# Reading a minibinder interface on a nitroreductase domain, mutation by mutation

The target is a nitroreductase domain-containing protein from Bacillota, and the binder is a 75-residue minibinder.

Target: MNTMEAITSRYACRKFTKTQLTDAETQALIQAANAAPAGMGDYSGLKLTVVQSQENLEAIEAAAAHGMPRMGDHPTYQAPTLMILSAKINEQVPMISHCNVSAAAENIMLAATDMGLASVFIMSVPAVIQDKQELLEKLNIRDGFKPLVIVAVGHAESQMTVEKEKRLAVEIL

Starting binder: MRVEEFETPEEALAFLKREIKDEEGVDLSLADVRQLVELYAEQHGEDEEEAMEDIDEAIEDGSFNLEYFLYMLDQ

Modelled complex:
């Protein structure tokens, strides 16, 4: 699909089938994340962790559910793939780290939409698991990297069409 | 049906509880839904009636970030 079709049709999917991504789909999402802009050109402070094993998916959901009991048992919606974007926080300009992972996350979601996949942007789960050192070491998120964003990706149980009108204030000067 | 069509705030909260369960699979208590509405209203500078209407619209269009608000409440 063209770029504007992907941008307008992308939606937050919260109901995934169990069907896993193909290797080609996974590699395309990695390429999409890698192509995102990074402030100050500091790519060495960014990390993508792709989680597809049932063991690691369940470990993430269990840790997140413990830290967010009101959310229930499935704070990542049982998505078959989690794309974890981590950064070494830039202590002088912390905002840059969050901007960089968010740009990568949007690229992932647009590429997923283009391939007929569905996705959702999750900030709560990364925030809750940041102090779960055993989990982070199991996921190989170490050396000063902190998880900041998760993009959950998979096949939607049903297609969703969303009208995206008048969401932000617009001034043209 | 929209949340503003209900006669009482408690009926409107019960409607939102059902919508959240249907769309997100999360079965909040009415007390949790009230806290969620109060937080939303505070963050947006709105009263609770307007917040409930905005939450209902966001759920309907798939843009409601439930996990963010529940994360904030669980802090």
């Amino acid at each position: 699909m063209n770029t504007m079709e992907a941008i307008t049709s992308r939606y937050a999917c919260r109901k995934f089938t169990k069907t896993q991504l193909t290797d080609a789909e996974t590699q395309a999402l990695i390429q999409a994340a890698n192509a995102a802009p990074a402030g100050m050109g500091d790519y060495s402070g960014l990390k993508l962790t792709v989680v597809q094993s049932q063991e690691n998916l369940e470990a993430i959901e269990a840790a997140a559910a413990h830290g967010m009991p009101r959310m229930g048992d499935h704070p990542t919606y049982q998505a078959p793939t989690l794309m974890i974007l981590s950064a070494k926080i830039n202590e002088q300009v912390p905002m840059i780290s969050h901007c960089n992972v968010s740009a990568a996350a949007e690229n992932i979601m647009l590429a997923a939409t283009d391939m007929g996949l569905a996705s959702v942007f999750i900030m709560s789960v990364p925030a809750v698991i940041q102090d779960k050192q055993e989990l982070l070491e199991k996921l190989n998120i170490r050396d000063g990297f902190k998880p900041l964003v998760i993009v959950a990706v998979g096949h939607a149980e049903s297609q969703m069409t969303v009208e995206k009108e008048k969401r932000l204030a617009v001034e043209i000067l | 049906m929209r949340v503003e069509e209900f006669e009482t705030p408690e009926e409107a909260l019960a409607f939102l509880k059902r919508e959240i369960k249907d769309e997100e699979g999360v079965d909040l208590s009415l007390a949790d839904v009230r806290q969620l509405v109060e937080l939303y209203a505070e963050q947006h500078g709105e009263d609770e009636e307007e917040a409930m209407e905005d939450i209902d619209e966001a759920i309907e269009d798939g843009s409601f970030n439930l996990e963010y608000f529940l994360y904030m409440l669980d802090q």

Nothing here was tested at the bench: the structures and the effects on binding are all computed by models.

## The end of helix 4 and target R70

Trial 1 is L73->D, and the variant is probably much looser than the parent, which at this point is the starting design. In the parent, binder L73 sits near the end of helix 4, where its side chain lies against target R70 and its backbone hydrogen-bonds to the same residue. With D73 the model no longer places this residue reliably. An acid facing an arginine might look attractive on charge alone, so the likelier cost is the loss of leucine's oily surface. The parent stays.

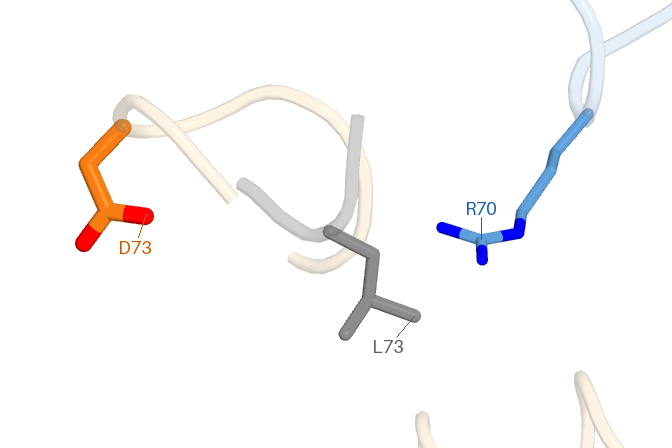
Binder L73->D beside target R70, with the old side chain in gray, the new one in orange and the target in blue, the variant laid onto the parent's pose. The close-ups each come from a single predicted structure, whose polar contacts are dashed; some don't hold up in repeat predictions, and the text doesn't count them.

Trial 2 combines G62->E/L70->D. Relative to the parent, the pair is predicted to make the binder a much poorer one. G62 is in the loop before helix 4 and gives a backbone hydrogen bond to target R14; L70, on helix 4, rests against target R70 and M71. Neither new residue gets a dependable position in the model. A charged side chain is probably a poor partner for M71, but the two mutations came together, so the damage can't be assigned to either. The parent is unchanged.

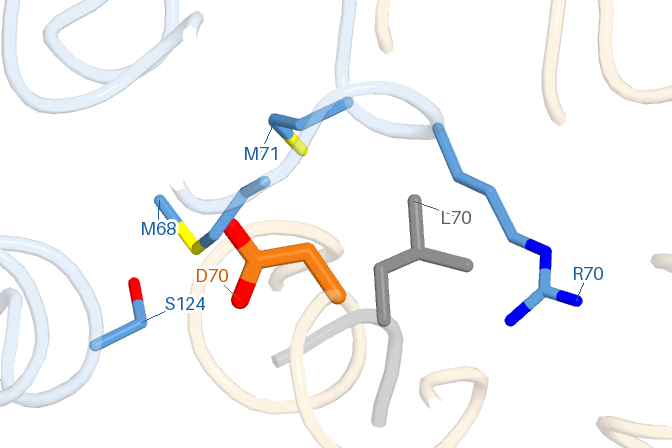
Binder L70->D near target M68, R70, M71 and S124, laid onto the parent's pose.

Trial 3 is D74->N, a swap of nearly identical size. Applied to this binder, it is predicted to be strongly detrimental to binding. D74 is the binder's neighbor to L73, and in the parent it does a lot: it forms a salt bridge with target R70, its side chain hydrogen-bonds to R70's backbone, and it touches M68 and P69. The model has no trustworthy placement for N74. Since asparagine keeps the polarity and the size but drops the negative charge, the lost charge opposite R70 is the probable reason. The parent carries on as it was.

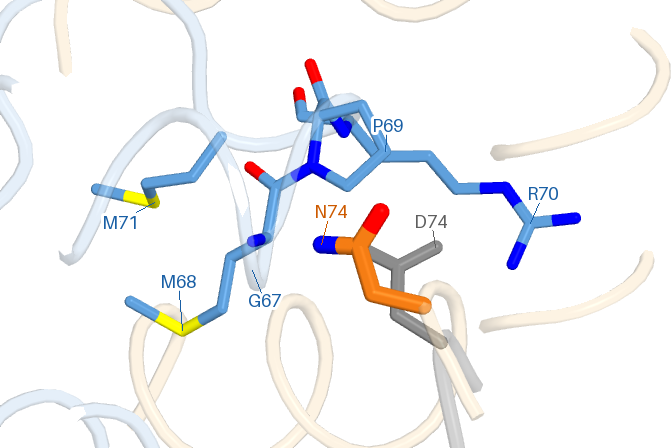
Binder D74->N among target G67, M68, P69, R70 and M71, laid onto the parent's pose.

Trial 4 pairs D32->L/L70->H. The predicted grip of this variant on the target loosens a great deal. D32, on helix 2, forms another salt bridge with target R70, while L70 covers R70 and M71 from helix 4. Both replacements are left without a confident location. Leucine can't offer R70 a negative charge, and histidine is more polar than the leucine it replaces, so either change could plausibly hurt; the trial doesn't separate them. The parent is kept.

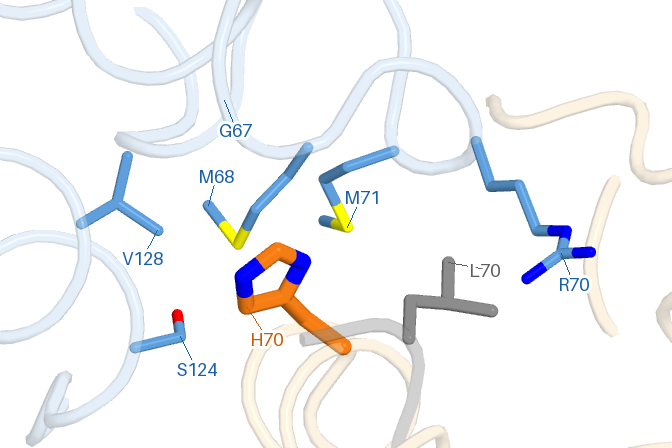
Binder L70->H with target G67, M68, R70, M71, S124 and V128 around it, laid onto the parent's pose.

## The 62–63 loop and the middle of helix 4

Trial 5 is G62->Y, and it is probably indistinguishable from the parent. The contacts do move: the backbone hydrogen bond from G62 to target R14 goes, and so does the contact between binder L66 and target M71. In exchange, Y62 lies against target M160 and V162. A plausible reading is that the new contact between the aromatic ring and these oily residues roughly pays for what is lost. With no predicted gain, the mutation isn't carried forward.

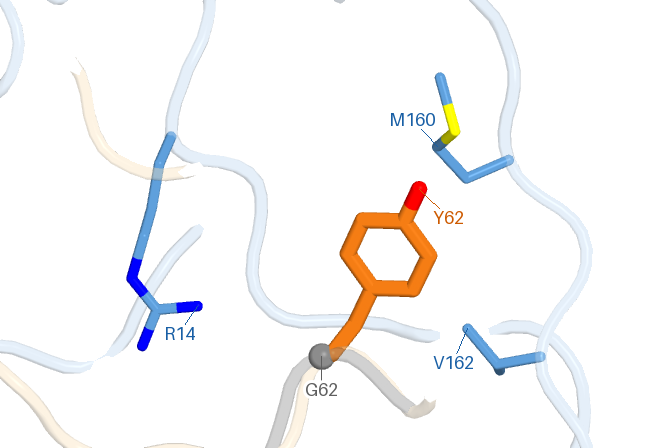
Binder G62->Y near target R14, M160 and V162.

Trial 6 joins D32->L/S63->M. Relative to the parent, this is predicted to be a much poorer binder of the target. D32 again loses its salt bridge with target R70. S63, in the loop before helix 4, has only a marginal contact with target R167 to begin with. Neither L32 nor M63 settles into a dependable pose. Removing the acid opposite R70 is the more obvious loss, though the methionine could contribute too. The parent remains in place.

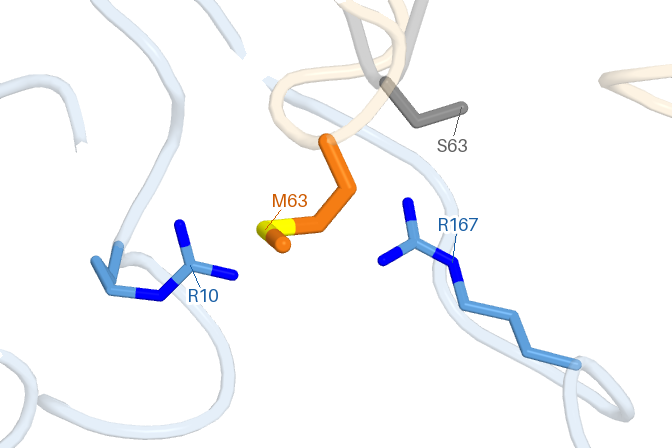
Binder S63->M near target R10 and R167.

Trial 7 is Y68->I/D74->A. For this binder, the pair is predicted to be severely detrimental to binding. Y68, in helix 4, touches target M123; D74 has the salt bridge and hydrogen bond to R70 described above. Both new residues lack a reliable placement. Alanine removes D74's charge and its hydrogen-bonding group, which probably matters here, but the isoleucine's share is unknown. The parent is still the starting design.

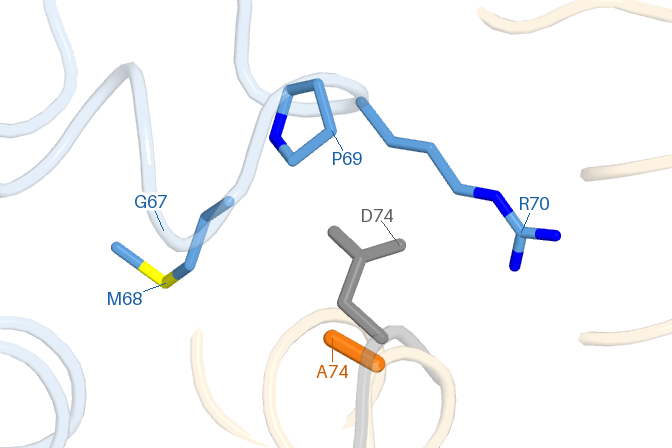
Binder D74->A near target G67, M68, P69 and R70.

Trial 8 makes S63->D/Y68->M. The predicted grip of this variant tightens, and it becomes the new parent. Where S63 hardly met the target, D63 forms salt bridges with target R10 and R167 and hydrogen-bonds to the backbone of A12. M68 keeps the contact with target M123 and adds S124. Nearby, binder E67 gives up its hydrogen bond to Y77 for one to S124 and also touches I122, while L66 loses M71. An acid placed between two arginines is a likely source of the gain, but the methionine arrived with it and may share the credit.

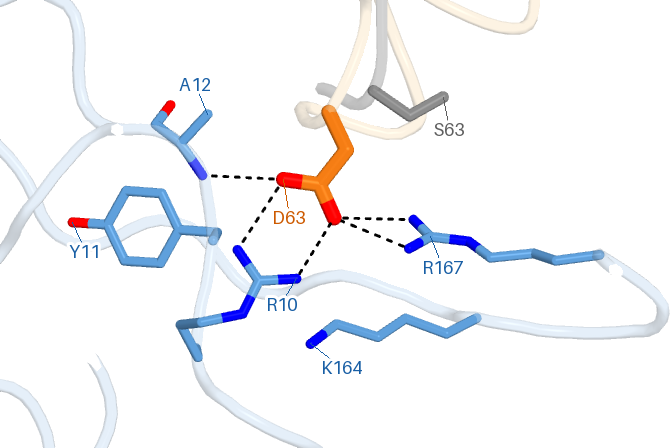
Binder S63->D with target R10, Y11, A12, K164 and R167.

## Acids and oily contacts in the new parent

Trial 9 is D74->G, and it is probably looser than the parent. D74 still has its salt bridge and hydrogen bond to target R70 in this parent, along with its contacts to M68 and P69. G74 has no side chain to replace any of that, and only a faint contact with R70 is left. As with the asparagine, the missing negative charge is a reasonable explanation. The parent holds.

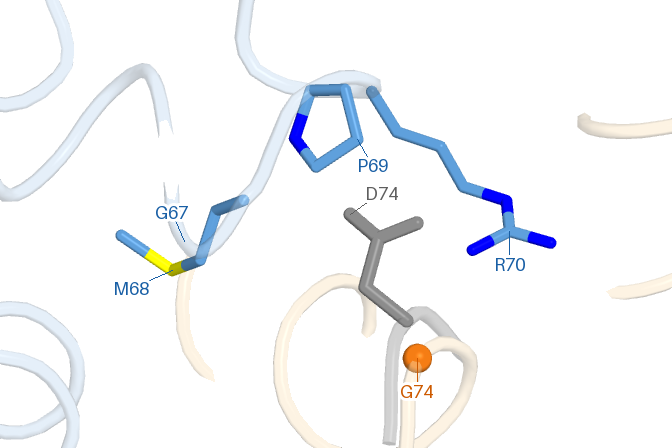
Binder D74->G near target G67, M68, P69 and R70.

Trial 10 combines L28->A/M68->F. Relative to the parent, the binder is predicted to become a much poorer one. L28, in the loop after helix 1, lies against target R70, and M68 touches M123 and S124. The model is unsure where both A28 and F68 go. Alanine offers less oily surface to R70, and phenylalanine is a bulkier, more rigid side chain than methionine; either could be at fault, and nothing here tells them apart. The parent stays put.

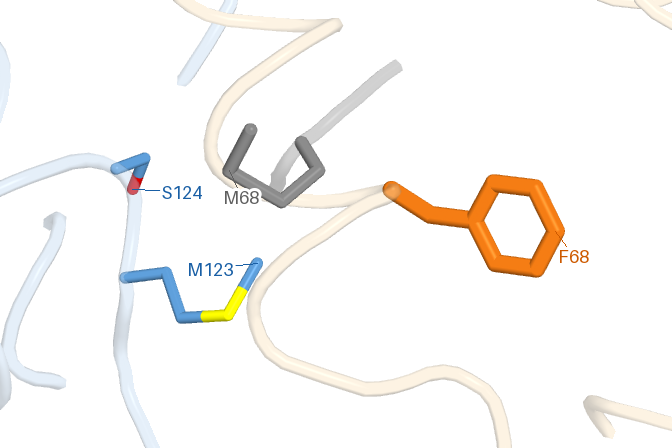
Binder M68->F near target M123 and S124, laid onto the parent's pose.

Trial 11 is D61->H, at the end of helix 3. Applied to this binder, it is predicted to be detrimental to binding. D61 has a salt bridge with target R167, and H61 has only glancing contact with V162, E163 and R167. D63 also loses its salt bridge with R10 and its hydrogen bond to A12. Binder E67 picks up a salt bridge with target R14 and a hydrogen bond to Y77, apparently not enough to compensate. Histidine can't supply the negative charge that R167 favors, which probably explains part of the loss. The parent is retained.

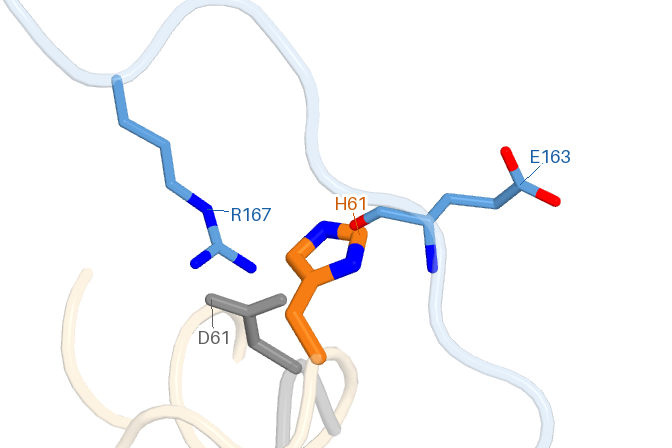
Binder D61->H near target E163 and R167.

Trial 12 pairs D22->S/E67->W. The predicted grip on the target loosens sharply. D22, on helix 1, meets target K15 through a backbone hydrogen bond, which a side-chain swap needn't remove. E67, on helix 4, hydrogen-bonds to S124 and touches M71 and I122. Neither replacement is placed with confidence. Tryptophan is much larger than glutamate and carries no charge, so it is a plausible culprit, but the serine hasn't been tested alone. The parent is unaltered.

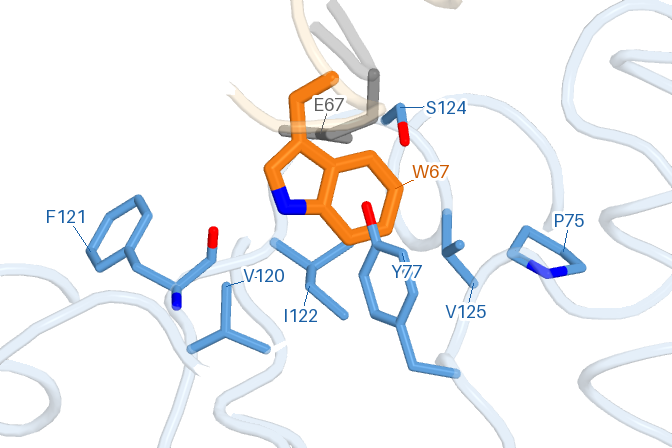
Binder E67->W among target P75, Y77, V120, F121, I122, S124 and V125, laid onto the parent's pose.

## Helix 1 and the loop after it

Trial 13 is E24->Y, and it is probably tighter than the parent, so it is carried forward. E24 has a salt bridge with target R14. Y24 gives that up but still lies against R14, and two other binder acids, E23 and E67, now form salt bridges with it. E67 also regains its hydrogen bond to Y77 while losing its contacts with I122 and S124. The likely logic is that an aromatic ring can cover the arginine while neighboring acids supply the charge.

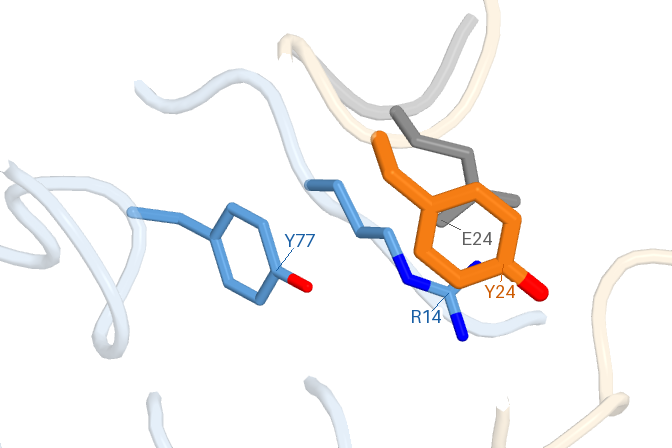
Binder E24->Y near target R14 and Y77.

Trial 14 is V26->A. Relative to the parent, it is predicted to make an equivalent binder. V26, in the loop after helix 1, touches target M71, and the smaller A26 still does. Binder E23 also gains some contact with R14. Both side chains are nonpolar, so the swap probably costs little. The parent is not replaced.

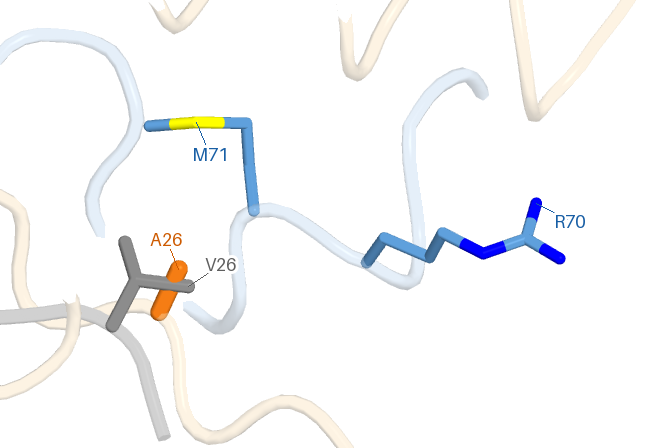
Binder V26->A near target R70 and M71.

Trial 15 is F15->L, on helix 1. Applied to this binder, it is predicted to be neutral for binding. Neither F15 nor L15 has a steady contact with the target, and both are oily, so there is little reason to expect a shift. The parent keeps its phenylalanine.

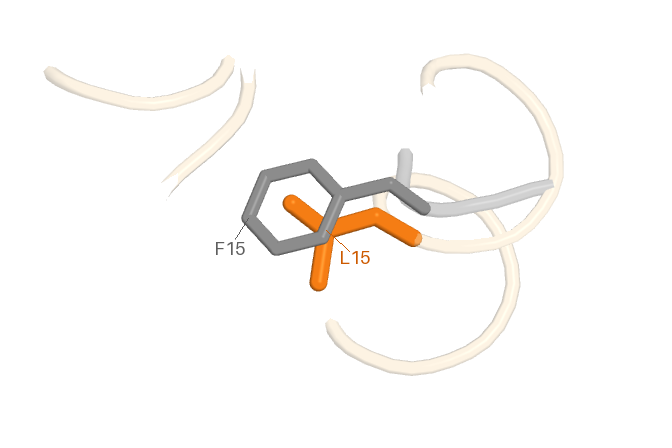
Binder F15->L, with no target residue close enough to be drawn.

## Positions 73 and 74 together

Trial 16 is L73->W/D74->N. The predicted grip of this variant loosens greatly. W73 still lies against target R70, but the backbone hydrogen bond there is gone. N74 keeps only P69, losing the salt bridge and hydrogen bond to R70. Binder Q35 also lets go of R70, and D63 loses its salt bridge with R10. The missing charge at 74 fits the earlier trials there, though the tryptophan's part is not isolated. The parent stands.

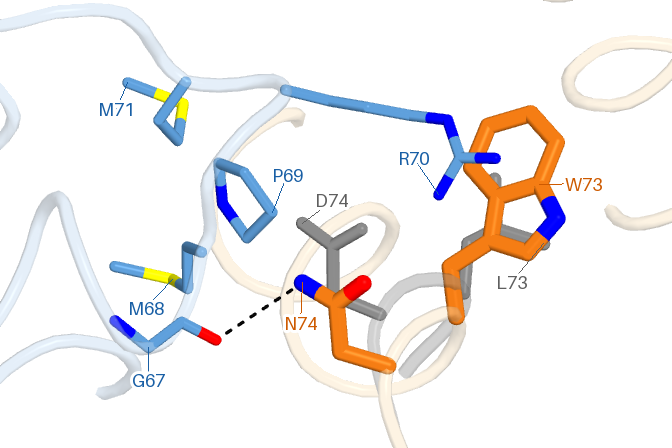
Binder L73->W/D74->N near target G67, M68, P69, R70 and M71.

The overall best is therefore the variant from trial 13, which carries S63->D, Y68->M and E24->Y and is predicted to bind much better than the starting design.

Final binder: MRVEEFETPEEALAFLKREIKDEYGVDLSLADVRQLVELYAEQHGEDEEEAMEDIDEAIEDGDFNLEMFLYMLDQ

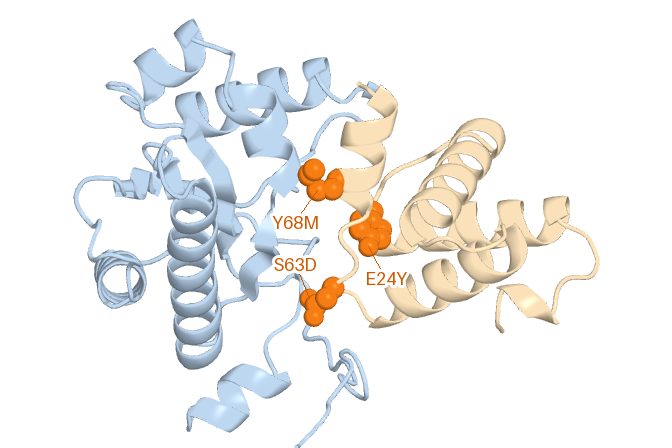
The whole final complex, with the target in pale blue, the binder in pale orange and the side chains that differ from the start as orange spheres.

## What this target wants from a binder

The predictions favor acids opposite the target's arginines. The clearest case is D74 against R70: asparagine and glycine each lose ground alone, and alanine does so in a pair. D32 reaches the same arginine, and both trials with leucine there fare badly, though always with a second mutation. Near R10 and R167, aspartate at 63 looks favorable, with the caveat that it came with Y68->M. D61 also seems worth keeping as an acid.

R14 favors a mixed arrangement: an aromatic at 24, with glutamates at 23 and 67 supplying charge. Around R70 and M71, oily side chains at 28, 70 and 73 are the safer choice. Aspartate at 73 is predicted to be costly by itself, while the evidence at 28 and 70 comes only from pairs. Methionine at 68 suits M123 and S124 in the final model; isoleucine and phenylalanine appear only in losing pairs.

There is freedom elsewhere. Position 62 accepts tyrosine, 26 accepts alanine and 15 accepts leucine with little predicted change. What to avoid is neutralizing the acids that face arginines, or putting polar groups where leucines cover R70 and M71.